Designing a nanobody against a Rhodobacterales HPt domain

The target is an HPt domain-containing protein from Rhodobacterales, possibly just one domain of it, and the binder is a 122-residue nanobody.

The site is mostly helical. It includes a hydrophobic patch (L14, L18, I26, L29, F30, L64) beside S60 and T63, the acidic pair E33 and E36, and a stretch around M52 holding E44, D48, H49, D51 and H55. Every structure, gain and loss described here is a computational estimate, not a measurement.

Target sequence: MEVPMLDRRQIERLRSDLGHAELKKIANLFAAEARETLATLSTERDPDHRDMHLHGLCGSARTLGLSSLAAACQRGESAAELGRRVEQSLAAFAALTRVR

Starting nanobody: QVQLVESGGGSVQPGGSLRLSCVVSGYTFIINAMGWFRQVPGKGLEWVSGISTRDDRTYYADSVKGRFTISQDNAKNTVYLQMNSLKPEDTAMYYCAAGWTLGRSPRRYSYWGKGTQVTVSS

Co-folded model of the target and the binder:
Amino acid sequence: MEVPMLDRRQIERLRSDLGHAELKKIANLFAAEARETLATLSTERDPDHRDMHLHGLCGSARTLGLSSLAAACQRGESAAELGRRVEQSLAAFAALTRVR
Amino acid sequence: QVQLVESGGGSVQPGGSLRLSCVVSGYTFIINAMGWFRQVPGKGLEWVSGISTRDDRTYYADSVKGRFTISQDNAKNTVYLQMNSLKPEDTAMYYCAAGWTLGRSPRRYSYWGKGTQVTVSS
């Protein structure tokens, strides 16, 4: 039940593979796409389209090491709850990956 | 650098089948989504199918559901589109695309192939 907010090993792997600047670009891309996804979910009624959007968010969150957010997406938490988790997870990610 | 190369297009009669392949080179583990799009001259890009690369979950446009199957072979860095029961309206340039977050919008896909032509006619 309790999943860490961040998968530190995955994030360190990303940092090692991409470097700081590229990792920051990917985090910014994720933030924009996550917010767009959540906005779309607020008006989307087709179950298959909703599943695609949620699953997409889950996948990209997991790859970025946002473990708690990915788990919440998989559980099907509401768009409002996912919105809070996105912002919380991104803040934690930024704090963890800040240099100096 | 990620590169996508499509192949398998061609001409076929209505009712026929084709299998498109998309080989991904320069792979990076940040690609979570692959999709197929198509374009008929004079029209915009139409989303055809998408796959989540982490767990093979697949999605299809209504116009191709039941006839087309997207799949992947991670060992070969290849995504496939099996197209059965082809119709003249499936005639288009087919593009493979890769991106960070799965979606139906082309904006979700940062990497694109040059396309492969599929022509369905008598």
């Amino acid at each position: 039940m309790e999943v860490p907010m961040l998968d530190r090993r995955q994030i360190e792997r990303l940092r090692s593979d991409l470097g700081h600047a590229e990792l920051k670009k990917i985090a910014n891309l994720f933030a924009a796409e996550a917010r767009e996804t959540l906005a779309t979910l607020s008006t989307e009624r087709d179950p298959d389209h909703r599943d695609m959007h949620l699953h997409g968010l889950c996948g990209s969150a997991r790859t970025l090491g946002l473990s708690s957010l990915a788990a919440a997406c998989q559980r099907g938490e509401s768009a409002a709850e996912l919105g809070r988790r996105v912002e919380q997870s991104l803040a934690a990610f930024a704090a963890l990956t800040r240099v100096r | 650098q990620v590169q996508l190369v499509e192949s398998g297009g061609g001409s076929v009669q209505p009712g026929g089948s084709l299998r498109l392949s998309c080989v991904v080179s320069g792979y990076t583990f940040i690609i979570n989504a692959m999709g197929w799009f198509r374009q008929v001259p004079g029209k915009g890009l139409e989303w055809v199918s998408g796959i989540s690369t982490r767990d093979d979950r697949t999605y299809y446009a209504d116009s191709v559901k039941g006839r087309f199957t997207i799949s992947q072979d991670n060992a070969k860095n290849t995504v496939y589109l099996q197209m059965n029961s082809l119709k003249p309206e499936d005639t288009a340039m087919y593009y493979c695309a890769a991106g960070w977050t799965l979606g139906r919008s082309p904006r979700r896909y940062s990497y694109w192939g040059k396309g492969t032509q599929v022509t369905v006619s008598s």

Numbering is sequential along each chain, not by an antibody scheme. Mutations are always in the binder, and each round is compared with the working design, the best so far.

1. The opening round pairs R54->Y in CDR2 with R107->P in CDR3. R54 hydrogen-bonds to target T63 and lies against the like-charged target R62, while R107 forms a salt bridge with target E36. Predicted binding is greatly reduced. The variant has no reliable pose, so any explanation is tentative: both polar links may be lost, and proline may distort the loop.

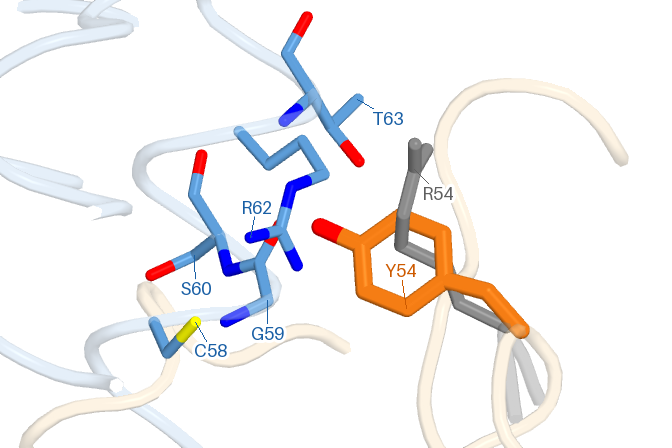
R54->Y near target R62 and T63, with the variant laid onto the earlier pose (old side chain gray, new orange, target residues blue). Each close-up shows one of several predicted models, with close polar atoms joined by dashes; the text follows the consensus of the predictions, so the two can differ.

2. T101->Y and R108->D both alter CDR3. T101 hydrogen-bonds to target E33 and S60, and R108 engages target E33, E36 and T37. The result is a large predicted loss, with no dependable binding mode. Aspartate would face acidic neighbours, and tyrosine may be too bulky.

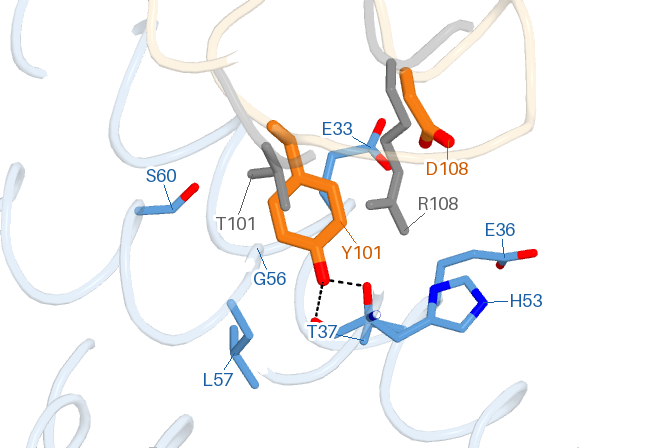
T101->Y and R108->D with target E33, E36, T37 and S60.

3. N32->Q lengthens a CDR1 residue that hydrogen-bonds to target T63, while R108->Y replaces an arginine paired with target E36. This variant comes out behind in the prediction. Q32 keeps its bond and reaches target G59, but Y108 retains only the bond to target T37. The missing salt bridge is a plausible cause.

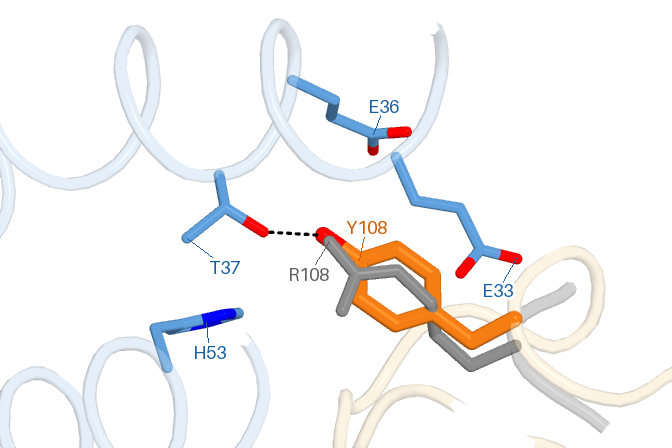
R108->Y beside target E33, E36 and T37.

4. In CDR2, R57->K and Y59->R change two partners of target D51, held by a salt bridge and a hydrogen bond respectively. Predicted binding drops sharply, and the nanobody cannot be placed with confidence. Positive charge alone seems insufficient here; the tyrosine ring's fit against target M52 may matter.

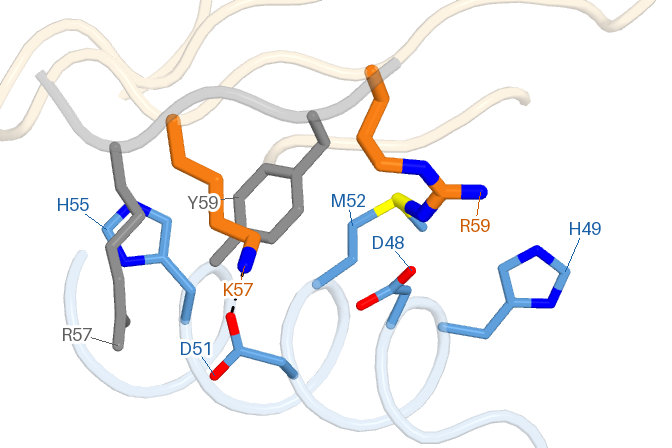
Y59->R and R57->K around target D51, M52 and H55.

5. This round combines I30->S in CDR1 with S105->N and S110->D in CDR3. I30 grazes the target's hydrophobic patch, and neither serine has a steady contact. The set is predicted to weaken binding. S30 leaves the surface, N105 bonds to target E36 and D110 brushes target L29. These contacts give no clear explanation.

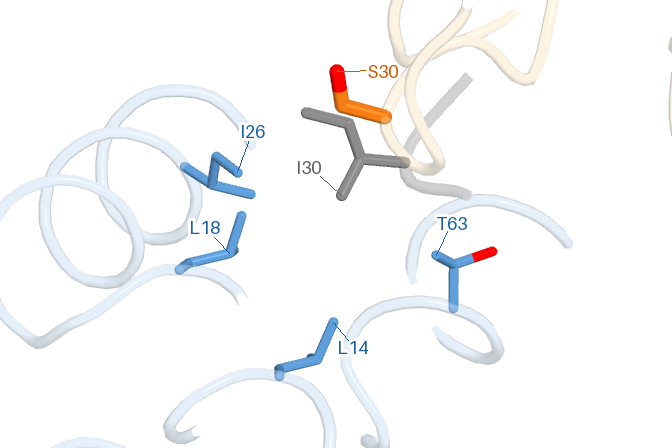
I30->S near target L14, L18, I26 and T63.

6. F29->Y changes a CDR1 ring resting on target L14 and D17, and L102->V shortens a CDR3 side chain on target M52. Predicted binding is reduced. Y29 shifts to target L18 and V102 stays on M52, but binder T101 loses its bond to target S60, suggesting that the fit is disturbed.

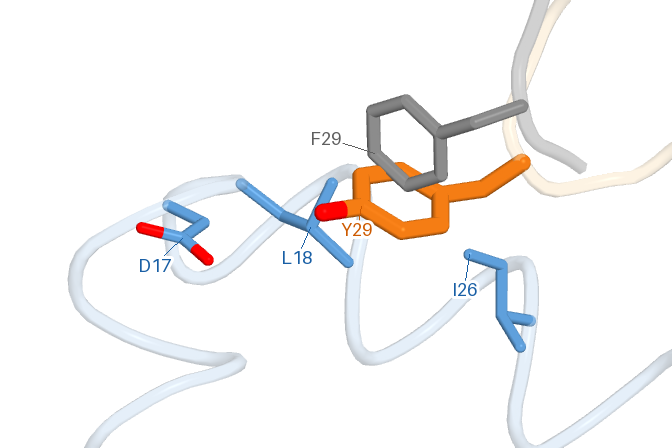
F29->Y near target D17, L18 and I26, with the old binder laid onto the new pose.

7. I30->G, T101->F and Y109->W come next. I30 touches the target lightly, T101 bonds to target E33 and S60, and Y109 has no lasting contact. Together they give a predicted loss. F101 settles against target L29, F30, E33 and S60, while binder W100 loses packing on L29 and S60 and binder R108 swaps target E36 for E33. The new ring may crowd its neighbour.

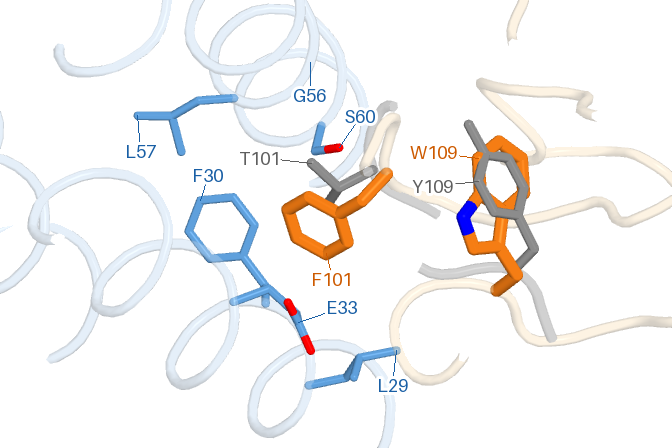
T101->F and Y109->W, shown with target L29, F30, E33 and S60.

8. I30->S returns, now with S52->G in CDR2. I30 skims the hydrophobic patch and S52 skims target H55. Predicted binding is improved, and both mutations enter the working design. S30 brushes target I26 and G52 has no steady contact. Binder F29 gains packing on target T63 and the T101 backbone bonds to target E33, although binder D55 loses its bond to H55. Smaller residues may let the loops settle better.

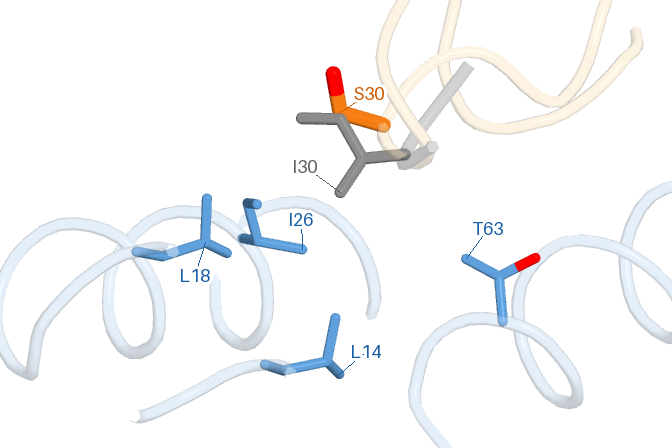
I30->S with target L14, L18, I26 and T63.

9. W100->F and G103->S are both in CDR3. W100 covers target I26, L29, F30, S60, T63 and L64, whereas G103 just reaches target M52. The pair comes out behind in the prediction. Both new residues keep the same partners, so the cause is unclear, though phenylalanine may fill the patch less completely.

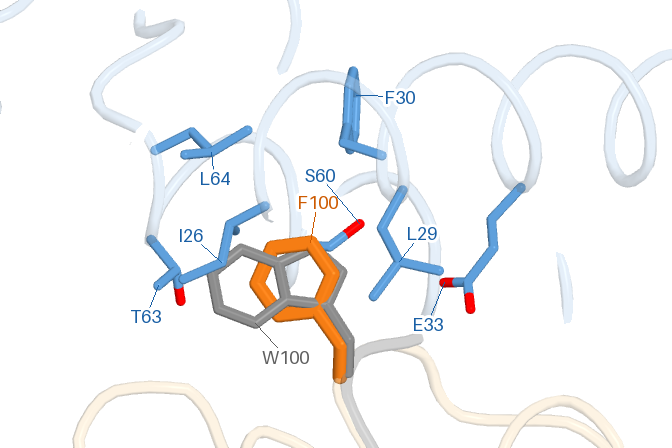
W100->F among target I26, L29, F30, S60 and L64.

10. D56->G removes a CDR2 charge with no steady partner, and R104->N replaces a CDR3 arginine that pairs with target E44 and lies on H49 and M52. There is a predicted gain, and both are carried forward. N104 keeps only M52, and G56 has no stable contact. The contacts do not explain the gain, but shedding an acid near an acidic surface might help.

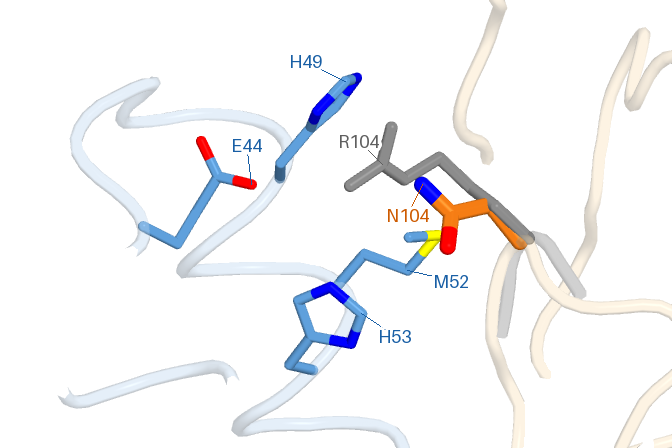
R104->N near target E44, H49 and M52.

11. G103->S is tried with S105->N. G103 grazes target M52, and S105 has no regular partner. Binding is predicted to weaken greatly. S103 brushes target M52 and H53, N105 bonds to target E36, and binder T101 loses packing on target E33. As in round 5, the new bond accompanies a loss, perhaps because it shifts the loop.

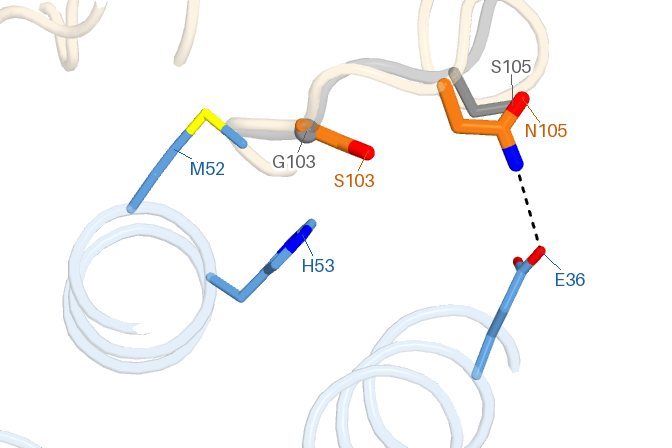
G103->S and S105->N with target E36, M52 and H53.

12. Y59->F, L102->I and G103->A alter three residues touching target M52; Y59 also bonds to target D51. Predicted binding is essentially unchanged, and the working design stays. All three remain at M52, with F59 trading D51 for target H55. Binder N32 and R54 lose their bonds to target T63, possibly offset by new contacts from binder F29, D55 and W100.

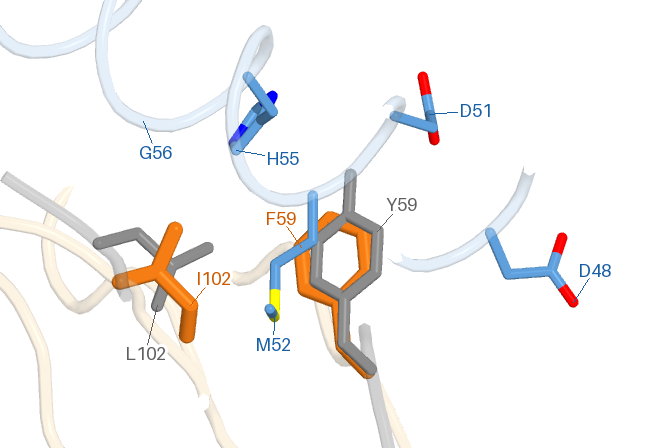
Y59->F and L102->I around target D51, M52 and H55.

13. R54->Q joins Y59->F and L102->V. R54 bonds to target T63, Y59 to target D51, and L102 rests on target M52. This combination falls far behind in the prediction. Q54 makes no steady contact, F59 and V102 stay on M52, and binder N32 lets go of T63. Since round 12 tolerates F59, suspicion falls on Q54 or V102.

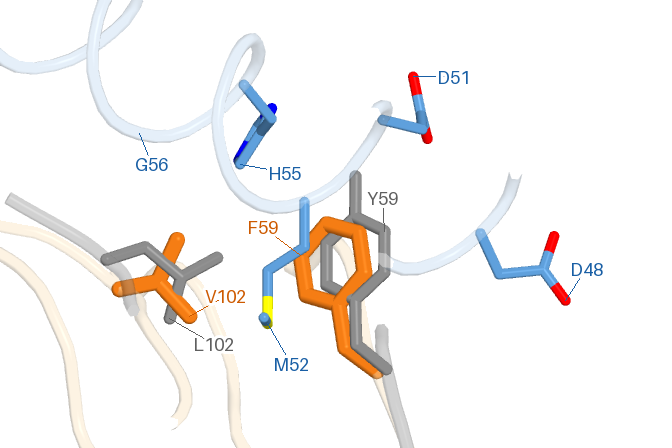
Y59->F and L102->V beside target D51, M52 and H55.

14. R107->D and R108->E reverse the charges of two arginines that form salt bridges with target E36. A large predicted loss follows, with no trustworthy pose. Repulsion from target E33 and E36 is the likely reason.

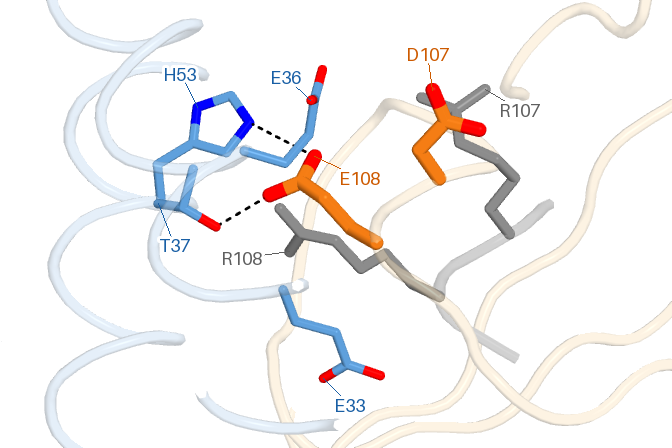
R108->E and R107->D with target E33, E36 and T37.

15. R54->G removes a side chain bonded to target T63, and G103->A adds a methyl group near target M52. Predicted binding is much reduced. G54 has no lasting contact, A103 still grazes M52, and binder W100 leaves target L64. A103 is tolerated in round 12, so losing the arginine is the likelier cause.

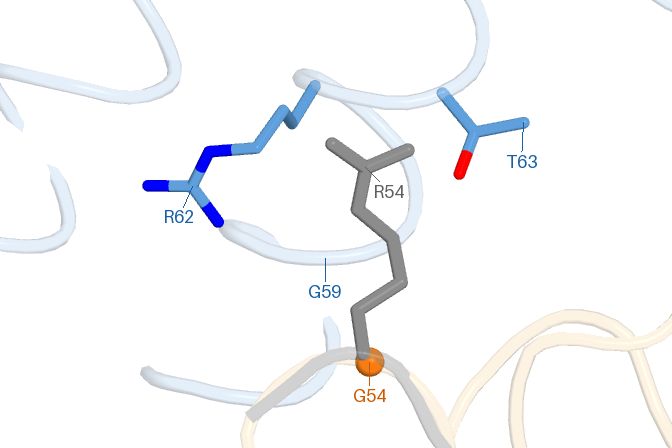
R54->G near target G59, R62 and T63.

16. R57->F, Y59->F and T101->N change polar contacts: R57 and Y59 hold target D51, and T101 bonds to target E33 and S60. The variant comes out far behind in the prediction. Both phenylalanines lie on target H55, but neither can bond to D51, and N101 keeps only S60. Leaving D51 without either polar partner may be costly.

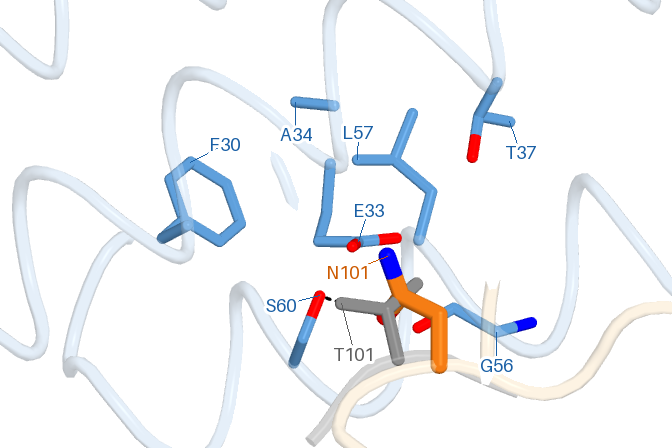
T101->N near target F30, E33 and S60.

17. T101->G, G103->S and N104->R rework CDR3. T101 bonds to target E33 and S60, while G103 and N104 touch target M52. The trio is predicted to strengthen binding and joins the working design. G101 only brushes E33, S103 bonds to target E36, and R104 regains target E44 and H49. Binder W100 now bonds to E33, and binder N32 moves from target T63 to S60. S103 accompanied losses in rounds 9 and 11, so it may depend on the room or flexibility that G101 offers.

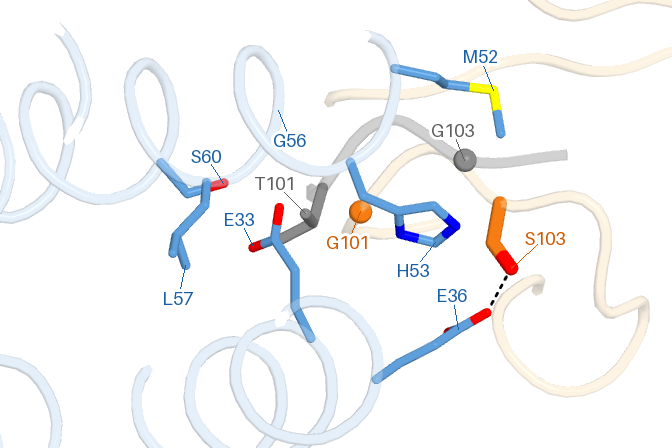
T101->G and G103->S with target E33, E36, M52 and S60.

18. Y59->R and R104->N are combined with Y111->K in CDR3. Y59 holds target D51 and M52, R104 holds target E44 and H49, and Y111 grazes target K25. Predicted binding falls steeply, leaving no credible pose. R59 is shared with round 4, which makes it a suspect, though K111 could also repel K25.

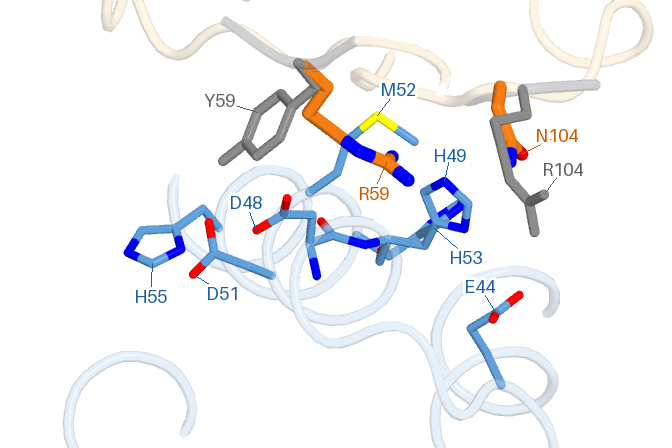
Y59->R and R104->N near target E44, H49, D51 and M52, with the variant laid onto the earlier pose.

19. W100->F comes with G101->A. W100 covers the hydrophobic patch and bonds to target E33, which G101 lightly touches. The outcome is a large predicted loss. F100 loses target L64 and the E33 bond, A101 brushes target E33 and S60, and binder S103 releases target E36. Phenylalanine lacks tryptophan's hydrogen-bond donor, and the added methyl may disturb the loop.

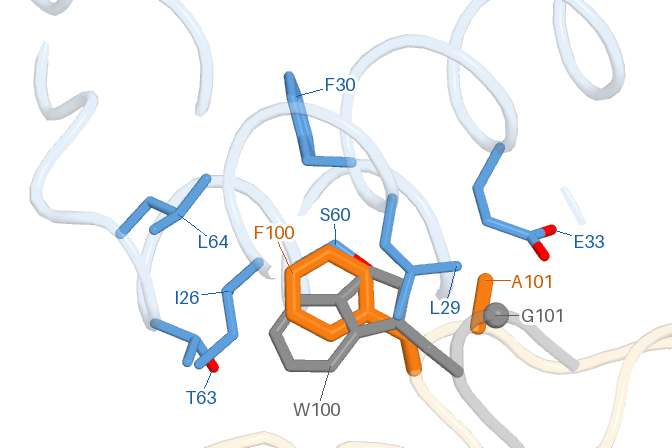
W100->F and G101->A among target I26, L29, E33, S60 and L64.

The best design overall comes from round 17. It carries I30->S, S52->G, D56->G, T101->G and G103->S, with R104 restored. Its interface is confidently modelled, and it comes out far ahead of the start in the prediction.

Final nanobody: QVQLVESGGGSVQPGGSLRLSCVVSGYTFSINAMGWFRQVPGKGLEWVSGIGTRDGRTYYADSVKGRFTISQDNAKNTVYLQMNSLKPEDTAMYYCAAGWGLSRSPRRYSYWGKGTQVTVSS

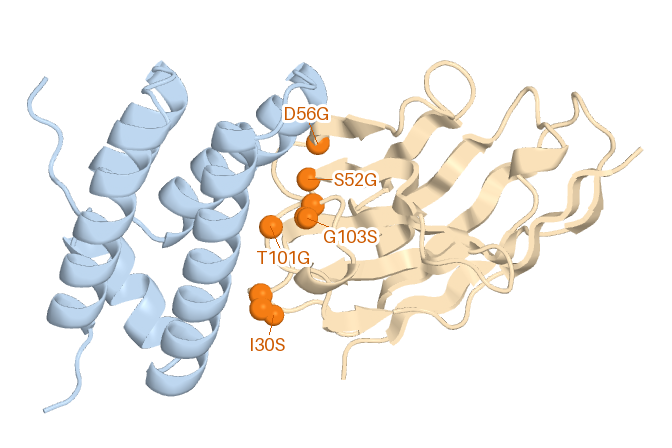
The final complex, with the target pale blue, the binder pale orange and side chains that differ from the start as orange spheres.

What does this target want? The predictions favor large hydrophobic side chains on its nonpolar patch: binder F29 over target L14, L18 and I26, and binder W100 over target I26, L29 and L64, with a bond to E33. Binder W47, Y59 and L102 surround target M52. The target's acids are best met by basic or polar partners: binder R57 and Y59 for D51, K65 for D48, R104 for E44, and R108 and S103 for E36. Small residues at binder positions 30, 52, 56 and 101 accompany the predicted gains.

The predictions argue against acids at binder positions 107 and 108, bulky rings at 101, phenylalanine at 100, arginine at 59 and asparagine at 105. They also favor keeping binder R54, even though its bond to target T63 is absent from the final model. Every round changes several residues, so these preferences are inferred from combinations.